# Antibody Fv design against a NifX-family protein

The target was a predicted Fe-Mo cluster-binding protein of the NifX family from Bacillota, possibly a single domain of it.

Target sequence: MRVGFASTDGIVINEHFGHAKYWEIYDIGTELSLVETRMVRAGCNCHDPSLFEEMLNVLSDCKALFVSKIGKEAAQFVAQKGIRIFEAAGDIEEIGRVIIEQEILDEVT

Starting Fv, numbered sequentially along each chain: VH: QVQLVQSGAEVKKPGASVKVSCKASGYTFKFFYINWVRQAPGQGLEWMGLIDVGFGITNYAQKLQGRVTMTTDTSTSTAYMELRSLRSDDTAVYYCARGELNTLGAYWGQGTLVTVSS VL: DIQMTQSPSSLSASVGDRVTITCKASQNVNSYLGWYQQKPGKAPKRLIYSASKLDSGVPSRFSGSGSGTEFTLTISNLQPEDFATYYCQQSNSYPYTFGQGTKLEIK

Structure prediction before any mutation:
Amino acid sequence: MRVGFASTDGIVINEHFGHAKYWEIYDIGTELSLVETRMVRAGCNCHDPSLFEEMLNVLSDCKALFVSKIGKEAAQFVAQKGIRIFEAAGDIEEIGRVIIEQEILDEVT
Amino acid sequence: QVQLVQSGAEVKKPGASVKVSCKASGYTFKFFYINWVRQAPGQGLEWMGLIDVGFGITNYAQKLQGRVTMTTDTSTSTAYMELRSLRSDDTAVYYCARGELNTLGAYWGQGTLVTVSS
Amino acid sequence: DIQMTQSPSSLSASVGDRVTITCKASQNVNSYLGWYQQKPGKAPKRLIYSASKLDSGVPSRFSGSGSGTEFTLTISNLQPEDFATYYCQQSNSYPYTFGQGTKLEIK
């Protein structure tokens, strides 16, 4: 399962969806494995649907995205594209352990 | 270990409202959906709707739209289902279930009997 | 709404038998189909998700198959504890819907 984390330092989930320029891409199975860091074109104003579309195209292989904050309308937009979005704060490795332990998204496909 | 514990049985008159609680434990509450399902006596299962706990986003069965409200309190890890303008055919056992996108889920509350009688 | 139709509505079988319950969707539900067992006075218990995936702790004598519009639950080597009502349930589209149920009686 492939997942993206919005992070400025590669360690902590710390970016709002609309300002998230860098995404840490991981593959999650029995372990958490870093794939790459992706850069997206992020605007300061996250209300433009075309900017969301461009961002999600770059992240289209992800089943889930983790951000520190996202607005409800943007969360609905992401969900309509078939991507699960989560608000979480903290260490990427800790959240990755929670995903594995709680079998988050194991039942989706 | 995942648990969903519901509030106790209720007896209501037609036209009243009921609010059933579902307290979750053993997992990260905001990462999952809560579905609500009811079963009238001797009948099958009927999905009522769900809530995406993390965002408070709801989807209700159309036949209940306007009468049902699903909410959560993340500080207590509790989901609520309120059904208004009760009728006798709302008599049922009401269940909560932990779900994800496109699954109803494996973990269910014990059920809450709501009886609506004139 | 997607109508889920189960066959048969009721079934009698002996311990050790192999039984099959079918579920037909009025529209394509891909593989977003679950199978639930319910005993009187109890919450439903999920047996199968994603059409064919067995839940943890469910005996391997239960199996699910199918995709699209036709699905099957098979119980091999039927046991006394398998006496229950069985429901299929689709989660492809809102509203989620259940089949009408199949009551399995063991003789």
């Amino acid at each position: 399962m492939r997942v993206g984390f919005a992070s400025t330092d590669g360690i902590v989930i710390n970016e709002h969806f609309g300002h998230a320029k860098y995404w840490e891409i991981y593959d999650i199975g029995t372990e958490l494995s870093l794939v790459e860091t992706r850069m997206v074109r992020a605007g300061c104003n996250c209300h433009d649907p075309s900017l969301f579309e461009e961002m999600l195209n770059v992240l289209s292989d992800c089943k889930a995205l983790f951000v520190s904050k996202i607005g409800k309308e943007a969360a609905q937009f992401v969900a309509q594209k078939g991507i699960r979005i989560f608000e979480a704060a903290g260490d990427i490795e800790e959240i990755g352990r929670v995903i594995i332990e709680q079998e988050i998204l194991d039942e989706v496909t | 270990q995942v648990q969903l514990v519901q509030s106790g049985a209720e007896v209501k008159k037609p036209g009243a409202s009921v609010k059933v609680s579902c307290k979750a434990s053993g997992y990260t509450f905001k990462f999952f959906y809560i579905n609500w399902v009811r079963q009238a006596p001797g009948q099958g299962l009927e999905w009522m709707g769900l809530i995406d706990v993390g965002f408070g986003i709801t989807n209700y069965a159309q036949k209940l739209q306007g009468r049902v409200t699903m909410t959560t309190d993340t500080s207590t890890s509790t989901a609520y289902m309120e059904l208004r303008s009760l009728r006798s055919d709302d008599t049922a056992v009401y269940y909560c279930a932990r779900g994800e996108l496109n699954t109803l889920g494996a973990y269910w509350g014990q059920g809450t009997l709501v009886t609506v009688s004139s | 709404d997607i109508q889920m139709t189960q066959s048969p509505s009721s079934l009698s079988a002996s311990v050790g038998d192999r039984v099959t319950i079918t579920c037909k969707a009025s529209q394509n539900v891909n593989s977003y189909l679950g199978w639930y067992q319910q005993k009187p006075g109890k919450a439903p218990k999920r047996l199968i998700y994603s059409a064919s995936k067995l839940d943890s702790g469910v005996p391997s004598r239960f199996s699910g198959s199918g995709s699209g519009t036709e699905f099957t639950l098979t119980i091999s080597n039927l046991q006394p504890e398998d006496f229950a009502t069985y429901y299929c349930q689709q989660s492809n589209s809102y509203p989620y819907t259940f089949g009408q149920g199949t009551k399995l009686e063991i003789k």

None of these binders was made or tested; all structures and binding effects were computed.

## 1. VH T28S

VH T28, in CDR-H1, hydrogen-bonded to target Q102 through both backbone and side chain. With T28S under evaluation, the Fv was predicted to bind more loosely than the current lead, the starting design. Serine kept both bonds. Elsewhere, VH K30 lost a hydrogen bond to the target E87 backbone, while VH E100 gained a salt bridge to target R84, so the contacts gave no clear explanation.

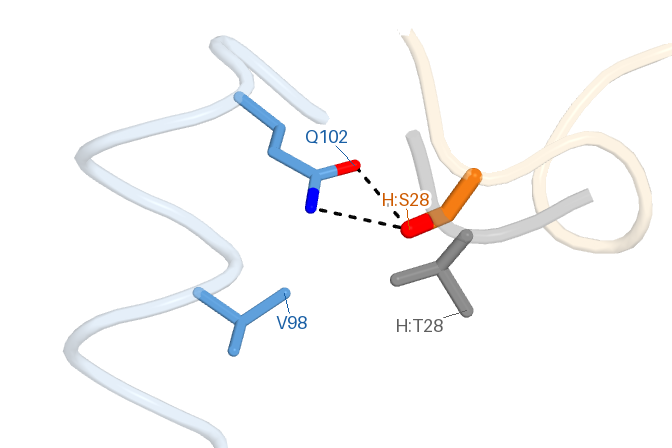
VH T28S with target V98 and Q102; close-ups show the old side chain gray, the new one orange and target residues blue. Here and below, any dashes link polar atoms that lie close in one sampled model; the text counts only contacts that most of the models share.

## 2. VH F55W

VH F55, in CDR-H2, lay against target I70, A75, I85, F86 and E87. When F55W was applied, binding was expected to weaken sharply. The variant had no reliable docked position, perhaps because the larger indole ring crowded this site.

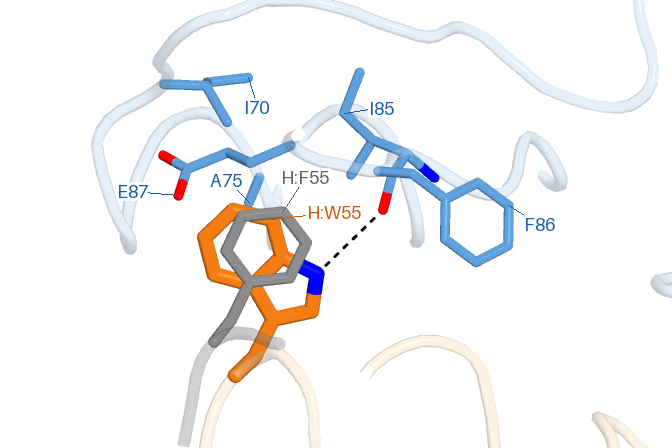
VH F55W with target I70, A75, I85, F86 and E87.

## 3. VH R98L and VL K53N

VH R98, in CDR-H3, only grazed target Q102, and VL K53, in CDR-L2, hydrogen-bonded to the target T109 backbone. In the double variant, the predicted interaction was greatly weakened, and the binding mode became uncertain. Losing two positive charges near an acidic target tail may have mattered, but neither replacement was tried alone.

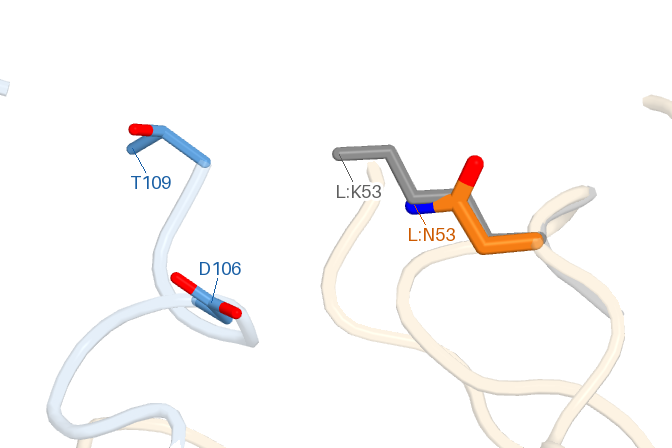
VL K53N, overlaid on the earlier pose, with target D106 and T109.

## 4. VH G105Q

VH G105, in CDR-H3, had no consistent contact with the target. G105Q gave a far looser predicted binder than the current lead, with no dependable pose. Contacts did not explain this, though the loop may have needed glycine's small size or backbone freedom.

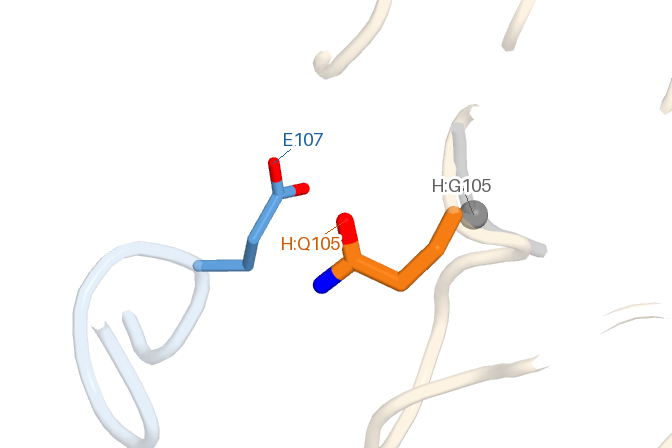
VH G105Q with target E107.

## 5. VH E100L

On the target, CDR-H3 residue VH E100 rested against I104, hydrogen-bonded to the L105 backbone and sat near the like charge of E107. With E100L applied, binding was expected to stay about the same, and the current lead was retained. Leucine packed against target R84 and I104. Added packing and relief from repulsion may have offset the lost hydrogen bond.

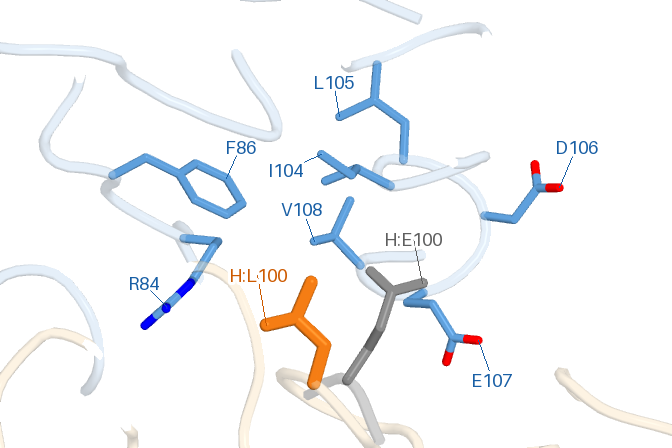
VH E100L with target R84, I104, L105 and E107.

## 6. VH Y33Q

VH Y33, in CDR-H1, leaned on target R84. In the Y33Q variant, the modelled interaction was much weaker, and the Fv could not be placed with confidence. An aromatic ring can support arginine through stacking and cation–π attraction, which glutamine probably could not replace.

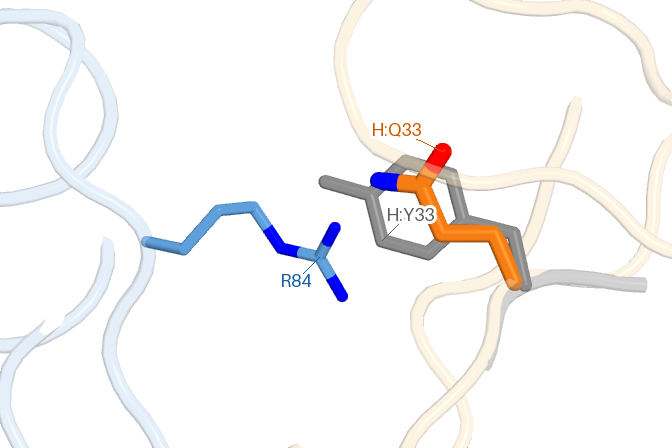
VH Y33Q with target R84.

## 7. VH F55L

The phenyl ring of VH F55 touched target I70, A75 and I85 through E87. F55L produced a tighter predicted binder and became the current lead. Leucine touched only target I85 and E87, while VH E100 gained a salt bridge to target R84 and no longer lay close to the charge of target E107. Together with F55W, this suggested that a smaller hydrophobic side chain let the Fv settle better.

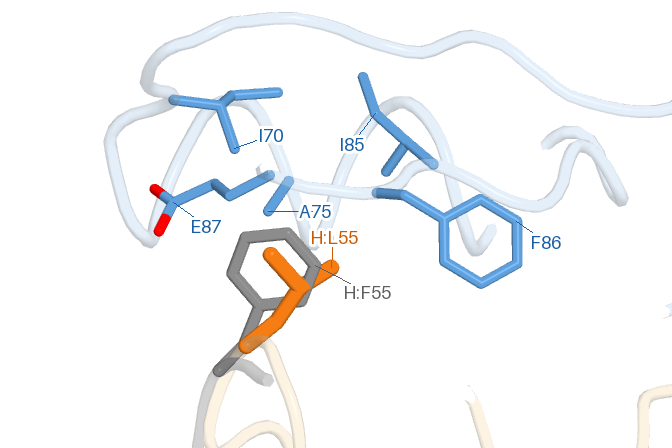
VH F55L with target I70, A75, I85, F86 and E87.

## 8. VH F31W

VH F31, in CDR-H1, packed against target F86, A88, V98 and I104, and its backbone hydrogen-bonded to target R84. When F31W was applied, binding was expected to strengthen, and this variant became the current lead. Tryptophan kept the same partners and probably covered this hydrophobic patch between strand, helix and loop more fully. Elsewhere, VH L55 and E100 gained packing, while VH T28, VH T103 and VL Y49 each lost a contact.

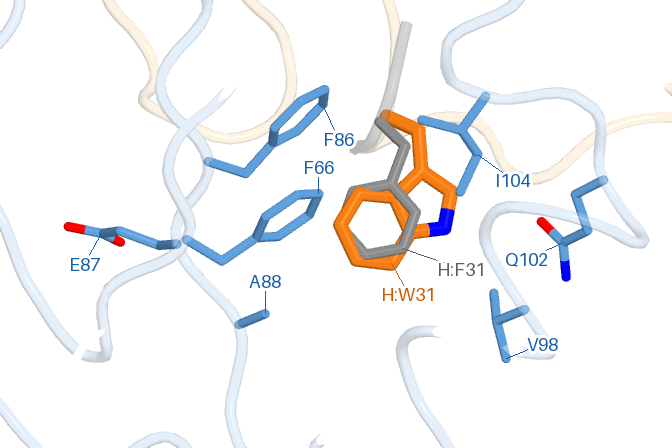
VH F31W with target F86, A88, V98 and I104.

## 9. VH D52Y

VH D52, in CDR-H2, formed a salt bridge with target R84. In the D52Y variant, the predicted interaction was severely weakened. Tyrosine hydrogen-bonded to the target I85 backbone instead, and VH Y33 lost its packing against target R84. New contacts at VH T28 and W31 apparently could not make up for the disrupted arginine site.

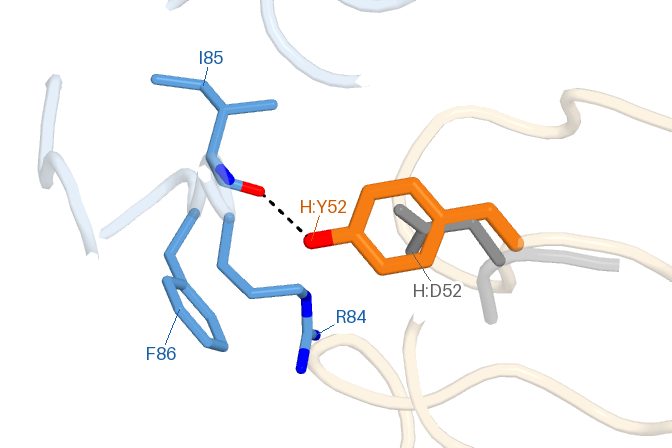
VH D52Y with target R84, I85 and F86.

## 10. VH D52T

D52T put a small, neutral residue in place of the same VH aspartate that paired with target R84. The resulting Fv was predicted to bind far more loosely than the current lead and had no trustworthy pose. Since both large and small neutral replacements fared badly, the negative charge was probably what mattered.

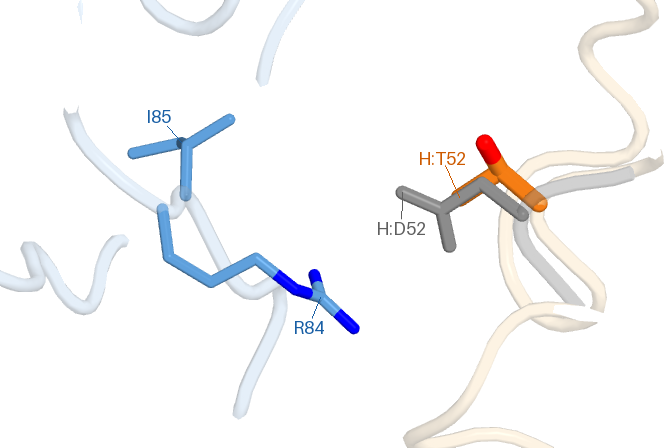
VH D52T, overlaid on the earlier pose, with target R84 and I85.

## 11. VH L101E and VH A106M

In CDR-H3, VH L101 nestled against target A79, G82, I83 and R84, while VH A106 brushed target E107. When L101E and A106M were applied, binding was expected to weaken greatly. No convincing complex emerged. A charge in leucine's largely nonpolar site or extra bulk at the loop's base could have been responsible.

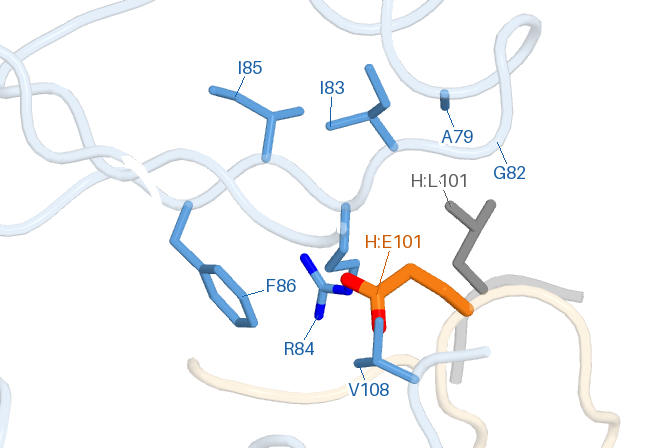
VH L101E, overlaid on the earlier pose, with target A79, G82, I83 and R84.

## 12. VH N102D

VH N102, in CDR-H3, made only marginal contact with target G82. In the N102D variant, the computed interaction was much weaker, and the docking was unresolved. So light a contact did not explain this, but the new charge may have been repelled by target E107.

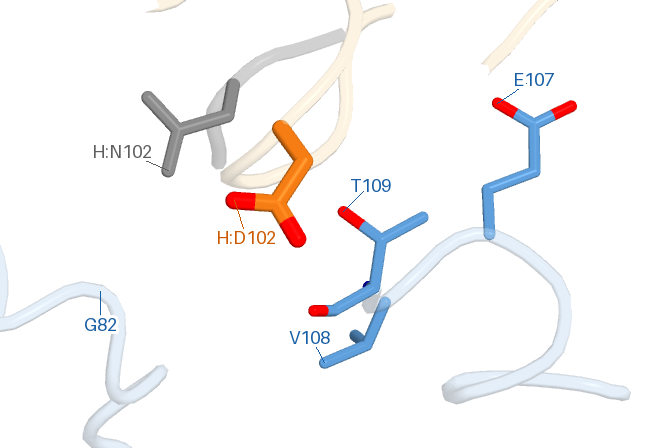
VH N102D, overlaid on the earlier pose, with target G82, E107, V108 and T109.

## 13. VH E100M and VL Y32L

VH E100 by now packed against target R84, E107 and V108 and formed a salt bridge with R84; VL Y32, in CDR-L1, skimmed target T109. The pair E100M and Y32L gave a looser predicted binder than the current lead. Methionine kept the packing without the salt bridge, and leucine still hardly reached the target. The missing bridge was a plausible cause, though the VL replacement may have contributed.

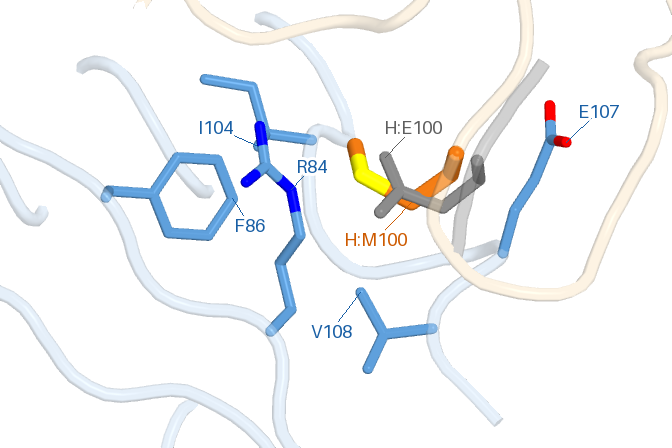
VH E100M with target R84, E107 and V108.

## 14. VH W31I and VH L101Q

VH W31 covered target F86, A88, V98 and I104, and VH L101 lay against target A79 and G82 through R84. With W31I and L101Q applied, binding was expected to weaken sharply. The Fv's placement became unreliable. Both replacements reduced hydrophobic surface, a likely cause, but their effects could not be separated.

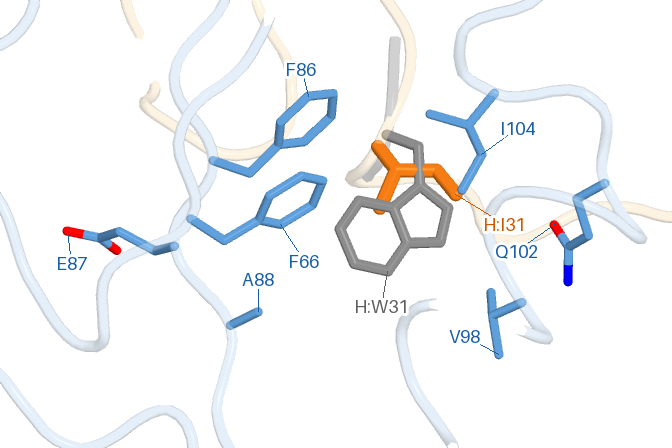
VH W31I with target F86, A88, V98 and I104.

## 15. VH T28S and VH E100N

VH T28 retained its side-chain hydrogen bond to target Q102, and VH E100 held its salt bridge to target R84 and its packing on E107 and V108. In the T28S and E100N variant, the predicted interaction was strengthened, making it the current lead. Serine packed against target Q102 and restored the backbone hydrogen bond to it. Asparagine hydrogen-bonded to target R84 and the I104 backbone, while VH T103 and VL Y49 regained their contacts with target E107.

A neutral amide may have suited a spot between opposite target charges. However, E100N was never tried alone, and T28S had fared worse by itself in the starting design, so the gain could be credited only to the pair.

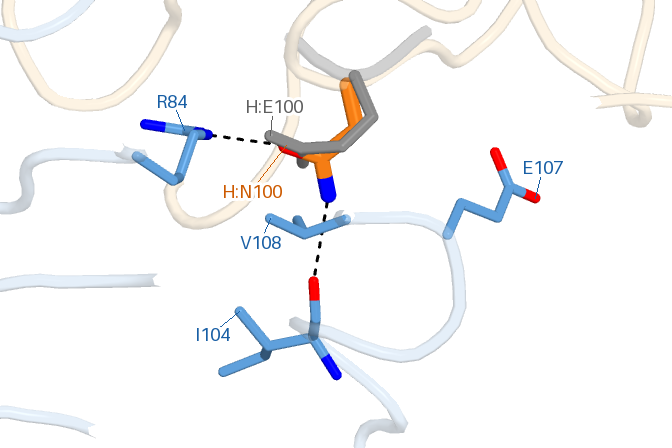
VH E100N with target R84, I104, E107 and V108.

## What the predictions favored

The best design carried VH T28S, F31W, F55L and E100N, with VL unchanged. It had a confidently modelled interface and was predicted to bind far better than the start.

Final sequence: VH: QVQLVQSGAEVKKPGASVKVSCKASGYSFKWFYINWVRQAPGQGLEWMGLIDVGLGITNYAQKLQGRVTMTTDTSTSTAYMELRSLRSDDTAVYYCARGNLNTLGAYWGQGTLVTVSS VL: DIQMTQSPSSLSASVGDRVTITCKASQNVNSYLGWYQQKPGKAPKRLIYSASKLDSGVPSRFSGSGSGTEFTLTISNLQPEDFATYYCQQSNSYPYTFGQGTKLEIK

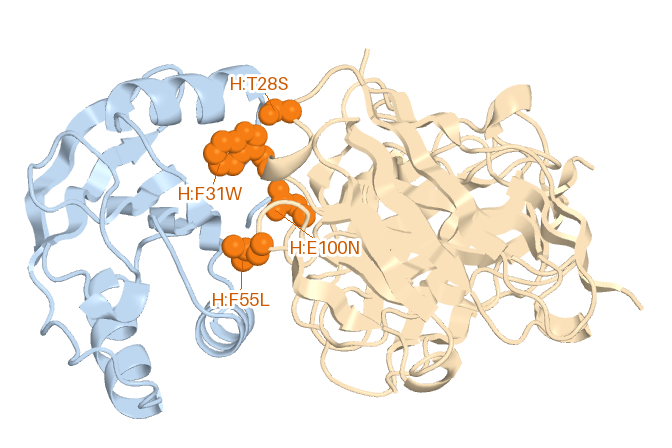
The final complex, with the target pale blue, the Fv pale orange and side chains that differ from the start as orange spheres.

The predictions favored surrounding target R84 with an acidic residue at VH 52, an aromatic ring at VH 33 and, more tentatively, leucine at VH 101. They favored tryptophan at VH 31 over the target's F86, A88, V98 and I104 patch, and a modest hydrophobic residue such as leucine at VH 55. Asparagine at VH 100 with serine at VH 28 supplied hydrogen bonds to target R84, I104 and Q102. Target E107 was held by a salt bridge from VL R46, a hydrogen bond from VH T103 and packing from VL Y49, although the like-charged VL D55 remained nearby.

The predictions argued against extra bulk at VH 55, a neutral residue at VH 52, aspartate at VH 102 and glutamine at VH 33 or 105. Even CDR-H3 positions with little target contact were costly to change.